Target, the preprotein translocase subunit SecB from Lactobacillales: MKSKNIEIRRITFSKFEFNIHNTGEVEEDGRASINLNLPDREEGQENQLILIKMEISYPDSQYRVVADINAIYSVLASDLPEDISQDSEFQQALITPMIEKFRLYIGMFSEGAYGAILIPNLNFNQD

Starting nanobody, numbered sequentially along the chain: QVQLVESGGGLVQPGRSLRLSCAASGYDSIIIRMAWYRQAPGKQRELVASINLYGRTKYADSVKGRFTISRDNGKNTVYLQMNSLKPEDTAVYYCNVNWKDYWGQGTQVTVSS

Folding the sequences together gives this model.
Amino acid sequence: MKSKNIEIRRITFSKFEFNIHNTGEVEEDGRASINLNLPDREEGQENQLILIKMEISYPDSQYRVVADINAIYSVLASDLPEDISQDSEFQQALITPMIEKFRLYIGMFSEGAYGAILIPNLNFNQD
Amino acid sequence: QVQLVESGGGLVQPGRSLRLSCAASGYDSIIIRMAWYRQAPGKQRELVASINLYGRTKYADSVKGRFTISRDNGKNTVYLQMNSLKPEDTAVYYCNVNWKDYWGQGTQVTVSS
Repeated sequence: MKSKNIEIRRITFSKFEFNIHNTGEVEEDGRASINLNLPDREEGQENQLILIKMEISYPDSQYRVVADINAIYSVLASDLPEDISQDSEFQQALITPMIEKFRLYIGMFSEGAYGAILIPNLNFNQD
Repeated sequence: QVQLVESGGGLVQPGRSLRLSCAASGYDSIIIRMAWYRQAPGKQRELVASINLYGRTKYADSVKGRFTISRDNGKNTVYLQMNSLKPEDTAVYYCNVNWKDYWGQGTQVTVSS
């Protein structure tokens, strides 16, 4: 299968809260909510914009992060899968850059708070 | 709107197997996580297993090695293979997507001799 050419126009935070806490209180797993919107293309526009808002909460033993992440992607309309909800590889291509930016900023804030870069170990298994 | 339809439950003897399935429909969002929860009479609903968009899994300690969660290539269908069933696995099993507080009717699993 052919990979899709997805252009990242923008990935920004509209909310990013980093809070220190004691490790003795265990919260539930992390949470994420993702909304995807494909605006109507204008006449003559060959590229489809894809707008994604991710609302994410990431608890860790030393901190809790809550963020709203907004991404704008552009892809040739001919390269769109017929149904994004059924295309796991395309979904991963959209989500991964947003997650990596989120992890980068956690590293930066943890360095500011603890003097050490504490990037989450993973693994969105805790989602 | 979103619909979650669980199936595959039943009455089985200890040591036997069941395979649950759940179809999610009506989504226009990316499903990052699908999960199975269970609720026995008089108890709170508890996580049994989860699987994320990248295929990574998590299991409750009580089911590790006996249950396997799987997902149909990022499709909106999740399965739970339940082997070596025990009476304490008796519960209504529910599927869940993206940690939403939205639940179907579930499917009853009863393990009894």

Every structure and binding effect described here was computed, not measured.

## Step 1: D28V, I30V, T57D

With D28V, I30V and T57D, predicted affinity fell sharply. The model could not place the variant reliably. The binder's Ile30, in CDR1, had nestled against the target's Ile34, Leu36, Gln91 and Ile95, a largely greasy patch that valine may have underfilled. The other two positions had only grazed the target.

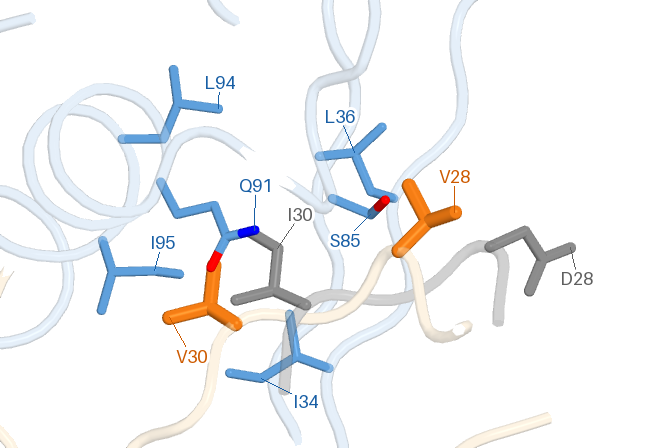
I30V and D28V near the target's Ile34, Leu36 and Ile95, with old side chains gray, new ones orange and target residues blue. In every panel, a dashed line is a polar contact in that particular model; the discussion ignores those that don't recur across predictions.

## Step 2: Y27K, R56H

Y27K and R56H made the nanobody far more likely to bind, by the model. Tyr27 had made no lasting contact, whereas Lys27 lay against the target's Asp83 and hydrogen-bonded to the Glu82 backbone, a plausible fit for a positive residue in an acidic loop. In CDR2, Arg56 had rested on the target's Asn123 and Asn125; His56 hydrogen-bonded to both, reaching Asn125 through its own backbone.

The pose also shifted, and the binder's Gly26 and Asp28 formed backbone hydrogen bonds to the target's Ser85 and Asp83, respectively. Neither swap could be credited alone, and both entered the baseline.

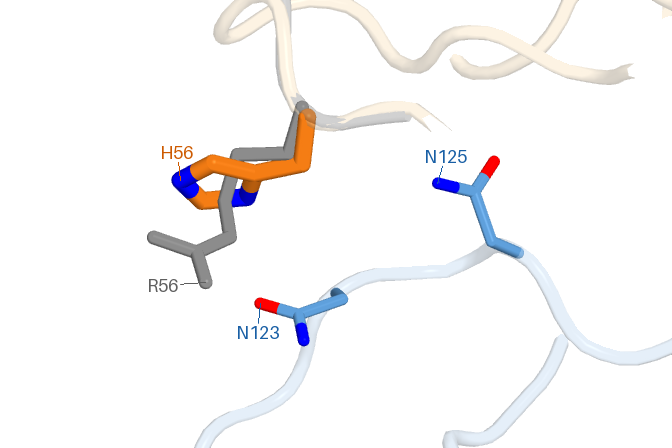
R56H beside the target's Asn123 and Asn125.

## Step 3: K27N, L53N

K27N with L53N was expected to hurt badly. No dependable pose emerged. Asparagine removed the binder's positive charge beside the target's Asp83, and replaced the Leu53 side chain that had leaned on the target's helical Ser88, Gln91 and Gln92. Either loss could have mattered.

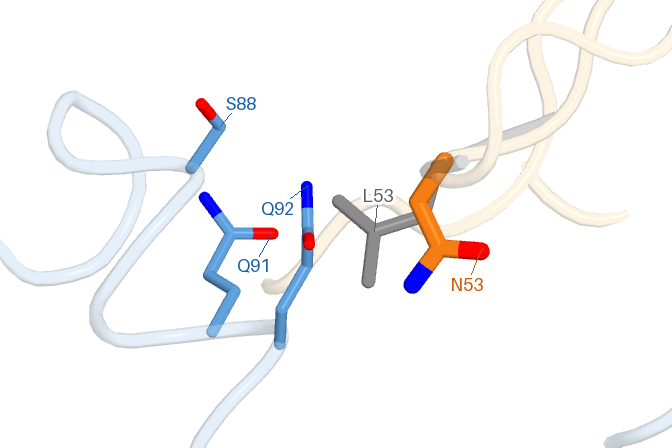
L53N, overlaid on the earlier pose, with the target's Ser88, Gln91 and Gln92.

## Step 4: D28Y, I51N

After D28Y and I51N, predicted affinity dropped steeply. The binder's Asp28 had touched the target's Leu38 and Ile84 and hydrogen-bonded to the Ile84 backbone, where tyrosine may have been too bulky. The binder's Ile51 had hardly met the target, though a polar replacement might have unsettled the nanobody's fold. The new pose was too uncertain to tell.

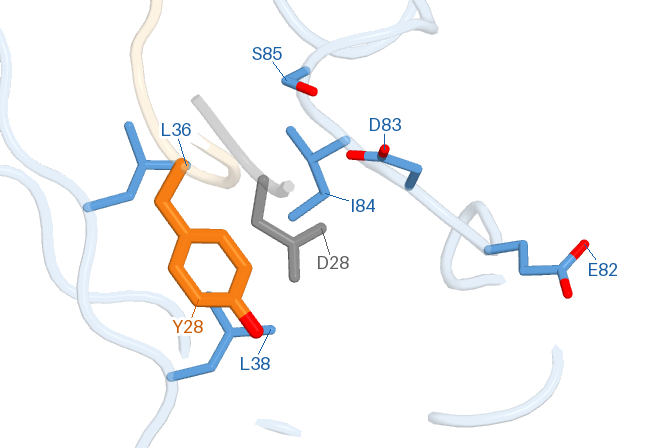
D28Y near the target's Leu38, Asp83 and Ile84.

## Step 5: L53E, Y54R

L53E and Y54R left the design much less likely to bind, by the model. In CDR2, Leu53 had covered part of a target helix, while Tyr54 had lain against the target's Gln92 and Ile99 and hydrogen-bonded to Thr96. No reliable pose remained, perhaps because charged side chains are costly to bury there.

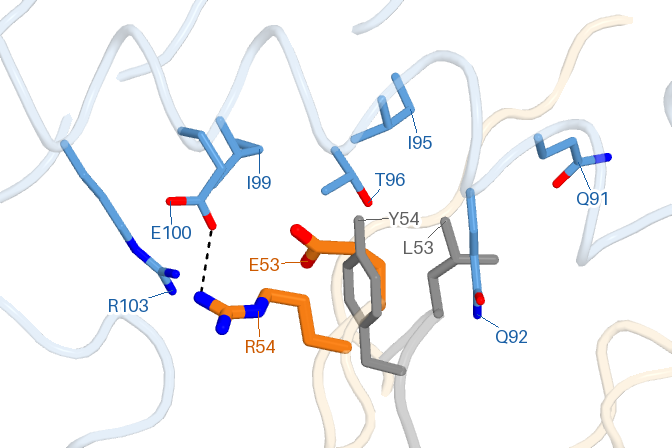
L53E and Y54R by the target's Gln92, Thr96 and Ile99.

## Step 6: D28I, S29T

The swaps D28I and S29T were expected to do considerable harm. The variant's position was unresolved. The binder's Ser29 had only brushed the target, but isoleucine could not reproduce Asp28's side-chain hydrogen bond to the target's Ile84. Two branched residues may also have strained CDR1.

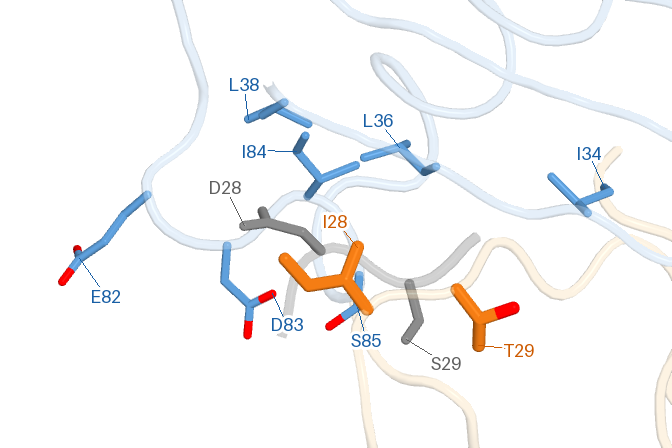
D28I and S29T near the target's Asp83, Ile84 and Ser85.

## Step 7: D28N, K58Y, K100Q

Predicted affinity rose with D28N, K58Y and K100Q. The binder's Asp28 had sat close to the target's Asp83, negative against negative. Asn28 kept the hydrogen bonds to Asp83 and Ile84 without that charge, which probably eased repulsion. Tyr58 gave up Lys58's salt bridge to the target's Asp29 but spread across Asn125 and Gln126. Position 100 made no stable contact before or after.

Elsewhere, the binder's Arg33 gained contacts with the target's Phe124 and Asn125 and a salt bridge to Asp127. The binder's Lys27 and His56 each lost a hydrogen bond, and Tyr54 left the target's Ile99. All three swaps joined the baseline, their separate contributions unknown.

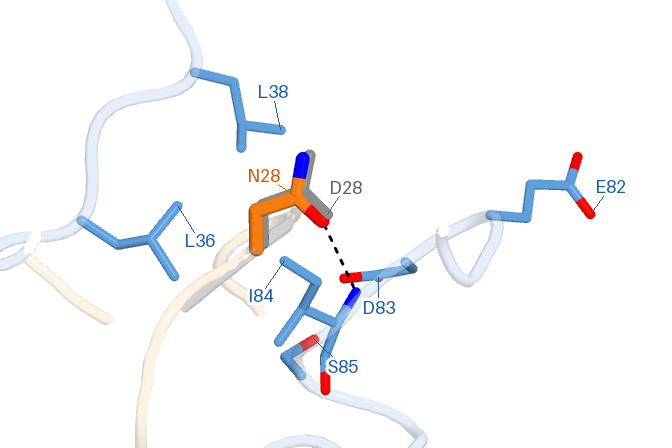
D28N beside the target's Asp83 and Ile84.

## Step 8: I30T, L53F

Combining I30T and L53F made binding far less likely, by the model. There was no trustworthy pose. Threonine at binder position 30 offered less nonpolar surface to the target's Ile34, Leu36 and Ile95, and phenylalanine may have crowded the target helix where Leu53 had fitted.

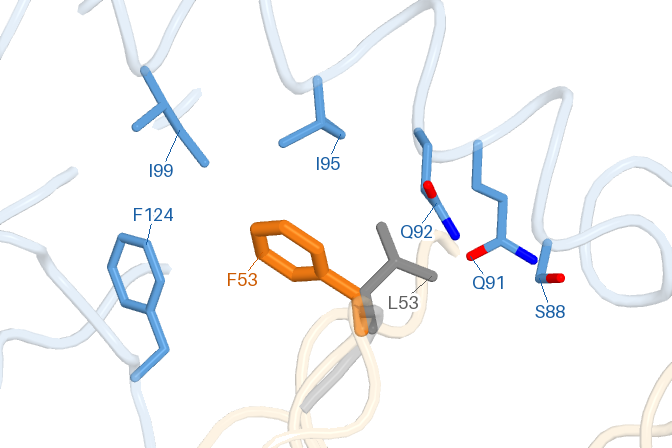
L53F, overlaid on the earlier pose, near the target's Ser88, Gln91 and Gln92.

## Step 9: N28K, Y58K, W99F

N28K, Y58K and W99F brought a large fall in predicted affinity. CDR1 moved from the target's Asp83–Ser85 loop to its Ile34–Leu36 strand, with Lys28 pairing backbone to backbone with Leu36. Lys58 scarcely reached the target's Asn125. In CDR3, Trp99 had covered the target's Arg31, Ala32 and Phe124 and hydrogen-bonded to the Gln126 backbone. Phe99, lacking a ring donor, only rested on Gly30 and Phe124.

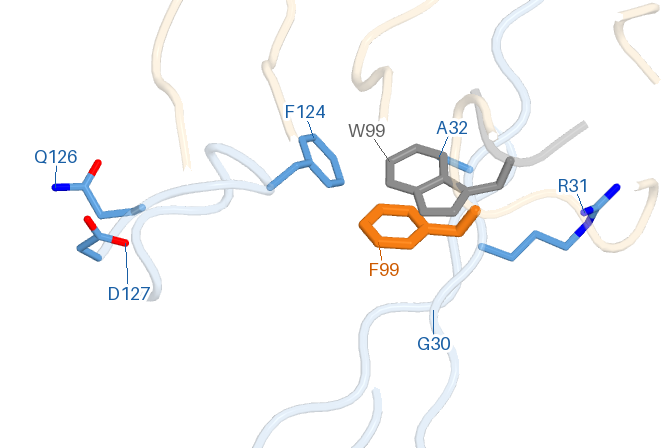
W99F among the target's Gly30, Arg31, Ala32 and Phe124.

## Step 10: N28G, Y58K

N28G and Y58K were expected to hurt greatly. Gly28 paired with the target's Leu36 backbone as CDR1 again left the acidic loop, and Lys58 touched the target's Asn125 but not Gln126. Since an earlier baseline had held that loop with Lys58 present, losing the short polar side chain at position 28 was the likelier cause of the move.

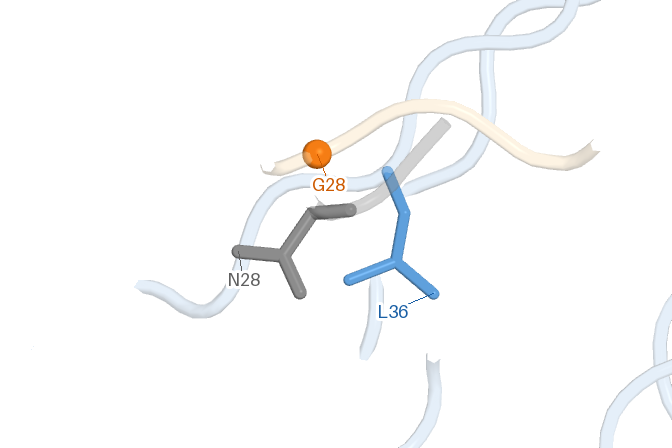
N28G by the target's Leu36, with the old binder overlaid on the new pose.

## Step 11: K27N, S50I, I51Y

With K27N, S50I and I51Y, the design was far less likely to bind, by the model. No clear pose was found. The binder's Ser50 had hydrogen-bonded to both backbone and side chain of the target's Asn125, which isoleucine's side chain cannot do. Losing Lys27 beside the target's Asp83, or enlarging binder residue 51, could also have contributed.

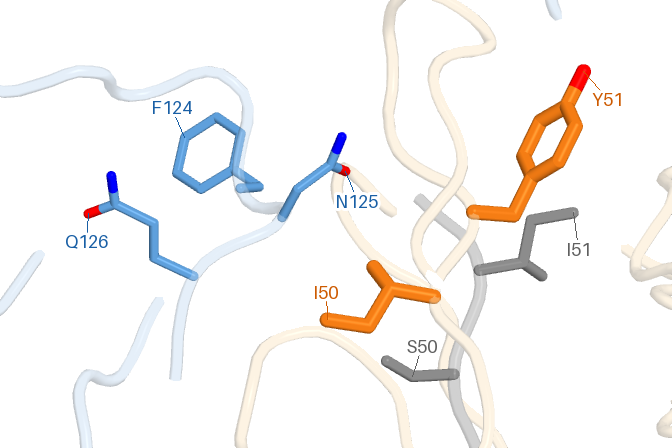
S50I and I51Y near the target's Phe124, Asn125 and Gln126.

## Step 12: S29A, I30M, S50P

S29A, I30M and S50P lowered predicted affinity. Ala29 stayed peripheral, and Met30 kept Ile30's target partners while adding Leu94. Pro50 still touched the target's Asn125 but lost both of serine's hydrogen bonds, the most apparent cost. The binder's Arg33 also slipped off the target's Phe124.

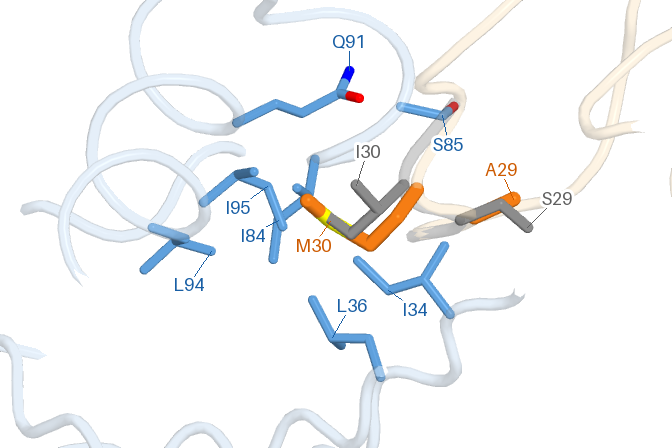
I30M and S29A near the target's Ile34, Leu36, Leu94 and Ile95.

## Step 13: N28D, W99Y

N28D together with W99Y was expected to hurt. Asp28 kept its hydrogen bonds but restored the like-charge pairing with the target's Asp83. Tyr99 preserved the bond to the target's Gln126 backbone while losing tryptophan's contacts with Ala32 and Phe124. Repulsion, a smaller ring or both may have been responsible.

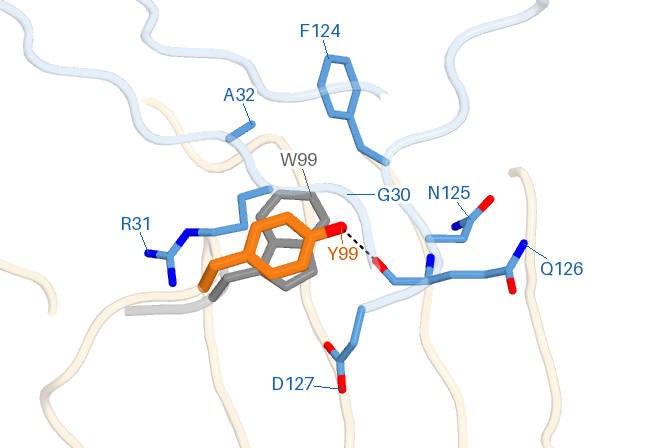
W99Y among the target's Arg31, Ala32, Phe124 and Gln126.

## Step 14: N28Y, I51T

Predicted affinity fell a long way with N28Y and I51T. The model settled on no reliable pose. As in step 4, a large ring had replaced the binder's short link to the target's Ile84, but binder residue 51 had also turned polar, so the two effects stayed entangled.

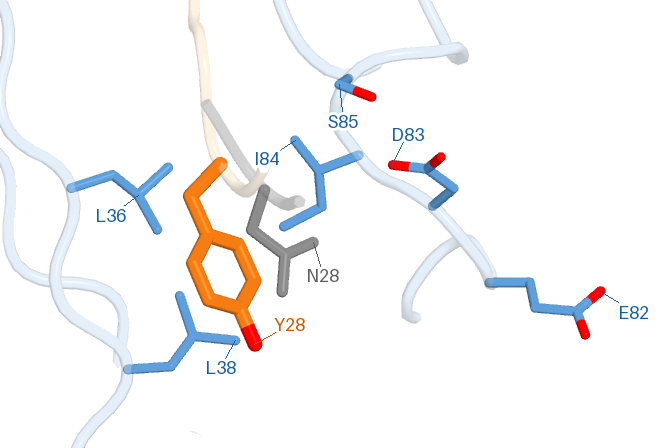
N28Y near the target's Asp83, Ile84 and Ser85.

## Step 15: I32R, Y54K

I32R and Y54K made the nanobody much less likely to bind, by the model. Its placement became uncertain. The binder's Ile32 had sat against the target's Ile34 and Phe124, nonpolar neighbours that probably suited arginine poorly. Lys54 also removed the ring and hydroxyl that had met the target's Gln92 and Thr96.

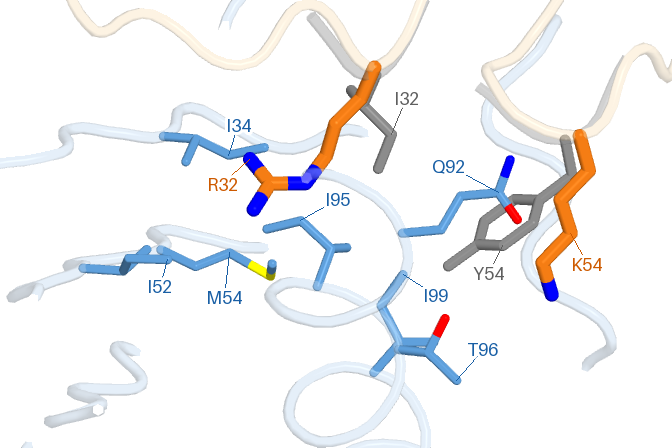
I32R and Y54K, overlaid on the earlier pose, near the target's Ile34, Gln92 and Thr96.

## Step 16: N28S, N52S, Y54R

The combination of N28S, N52S and Y54R was expected to hurt severely. It yielded no credible pose. The serines may have been too short to replace the binder's Asn28 and Asn52, which had hydrogen-bonded to the backbones of the target's Ile84 and Asn123, respectively. Arg54 again put a charge where tyrosine had met the target helix.

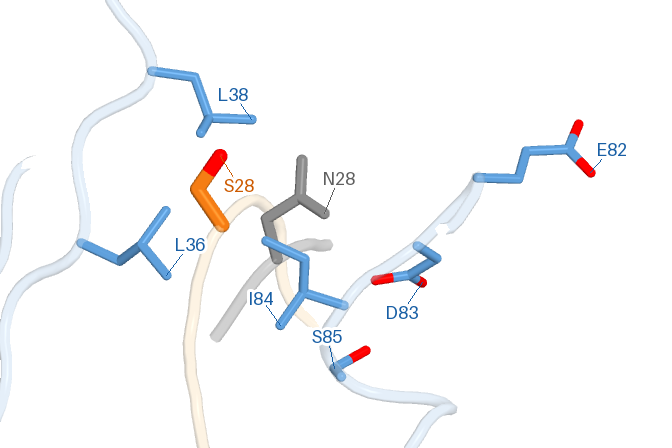
N28S, overlaid on the earlier pose, beside the target's Asp83 and Ile84.

## What the predictions favor

The best design came from step 7 and carried Y27K, D28N, R56H, K58Y and K100Q. It had a confidently modelled interface and was predicted to be far more likely to bind than the start.

Its sequence: QVQLVESGGGLVQPGRSLRLSCAASGKNSIIIRMAWYRQAPGKQRELVASINLYGHTYYADSVKGRFTISRDNGKNTVYLQMNSLKPEDTAVYYCNVNWQDYWGQGTQVTVSS

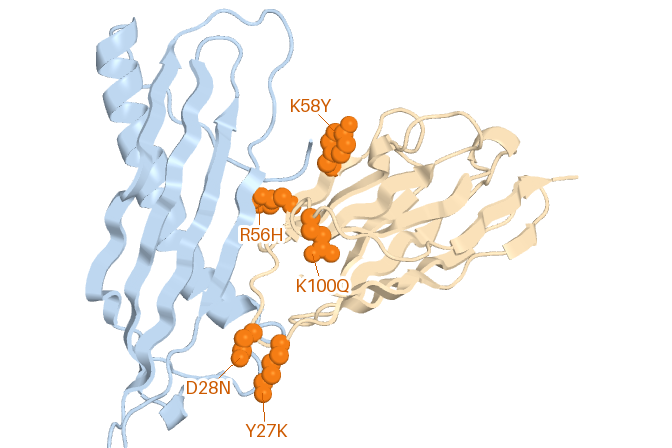
The final complex, target pale blue and binder pale orange, with side chains that differ from the start as orange spheres.

Because swaps always came in groups, preferences at single positions are inferences. At the target's Asp83–Ser85 loop, the predictions favor lysine at binder position 27 and a short, neutral hydrogen-bonding asparagine at 28. The target's Ile34, Leu36, Ile95 and Phe124 appear to want nonpolar partners, here Ile30 and Ile32, while its Ser88–Thr96 helical surface suits the binder's Leu53 and Tyr54.

Along the target's Asn123–Asp127 stretch, the favored binder offers hydrogen bonds from Ser50 and Asn52, a ring at 58, and salt-bridging Arg33, with framework Tyr37 also bonding to Asp127. Its Trp99 links that stretch to the target's Arg31 and Ala32.

The predictions argue against charges at binder positions 32, 53 and 54, smaller side chains at 30 and 99, losing the hydroxyl at 50, and bulky, greasy or very small residues at 28.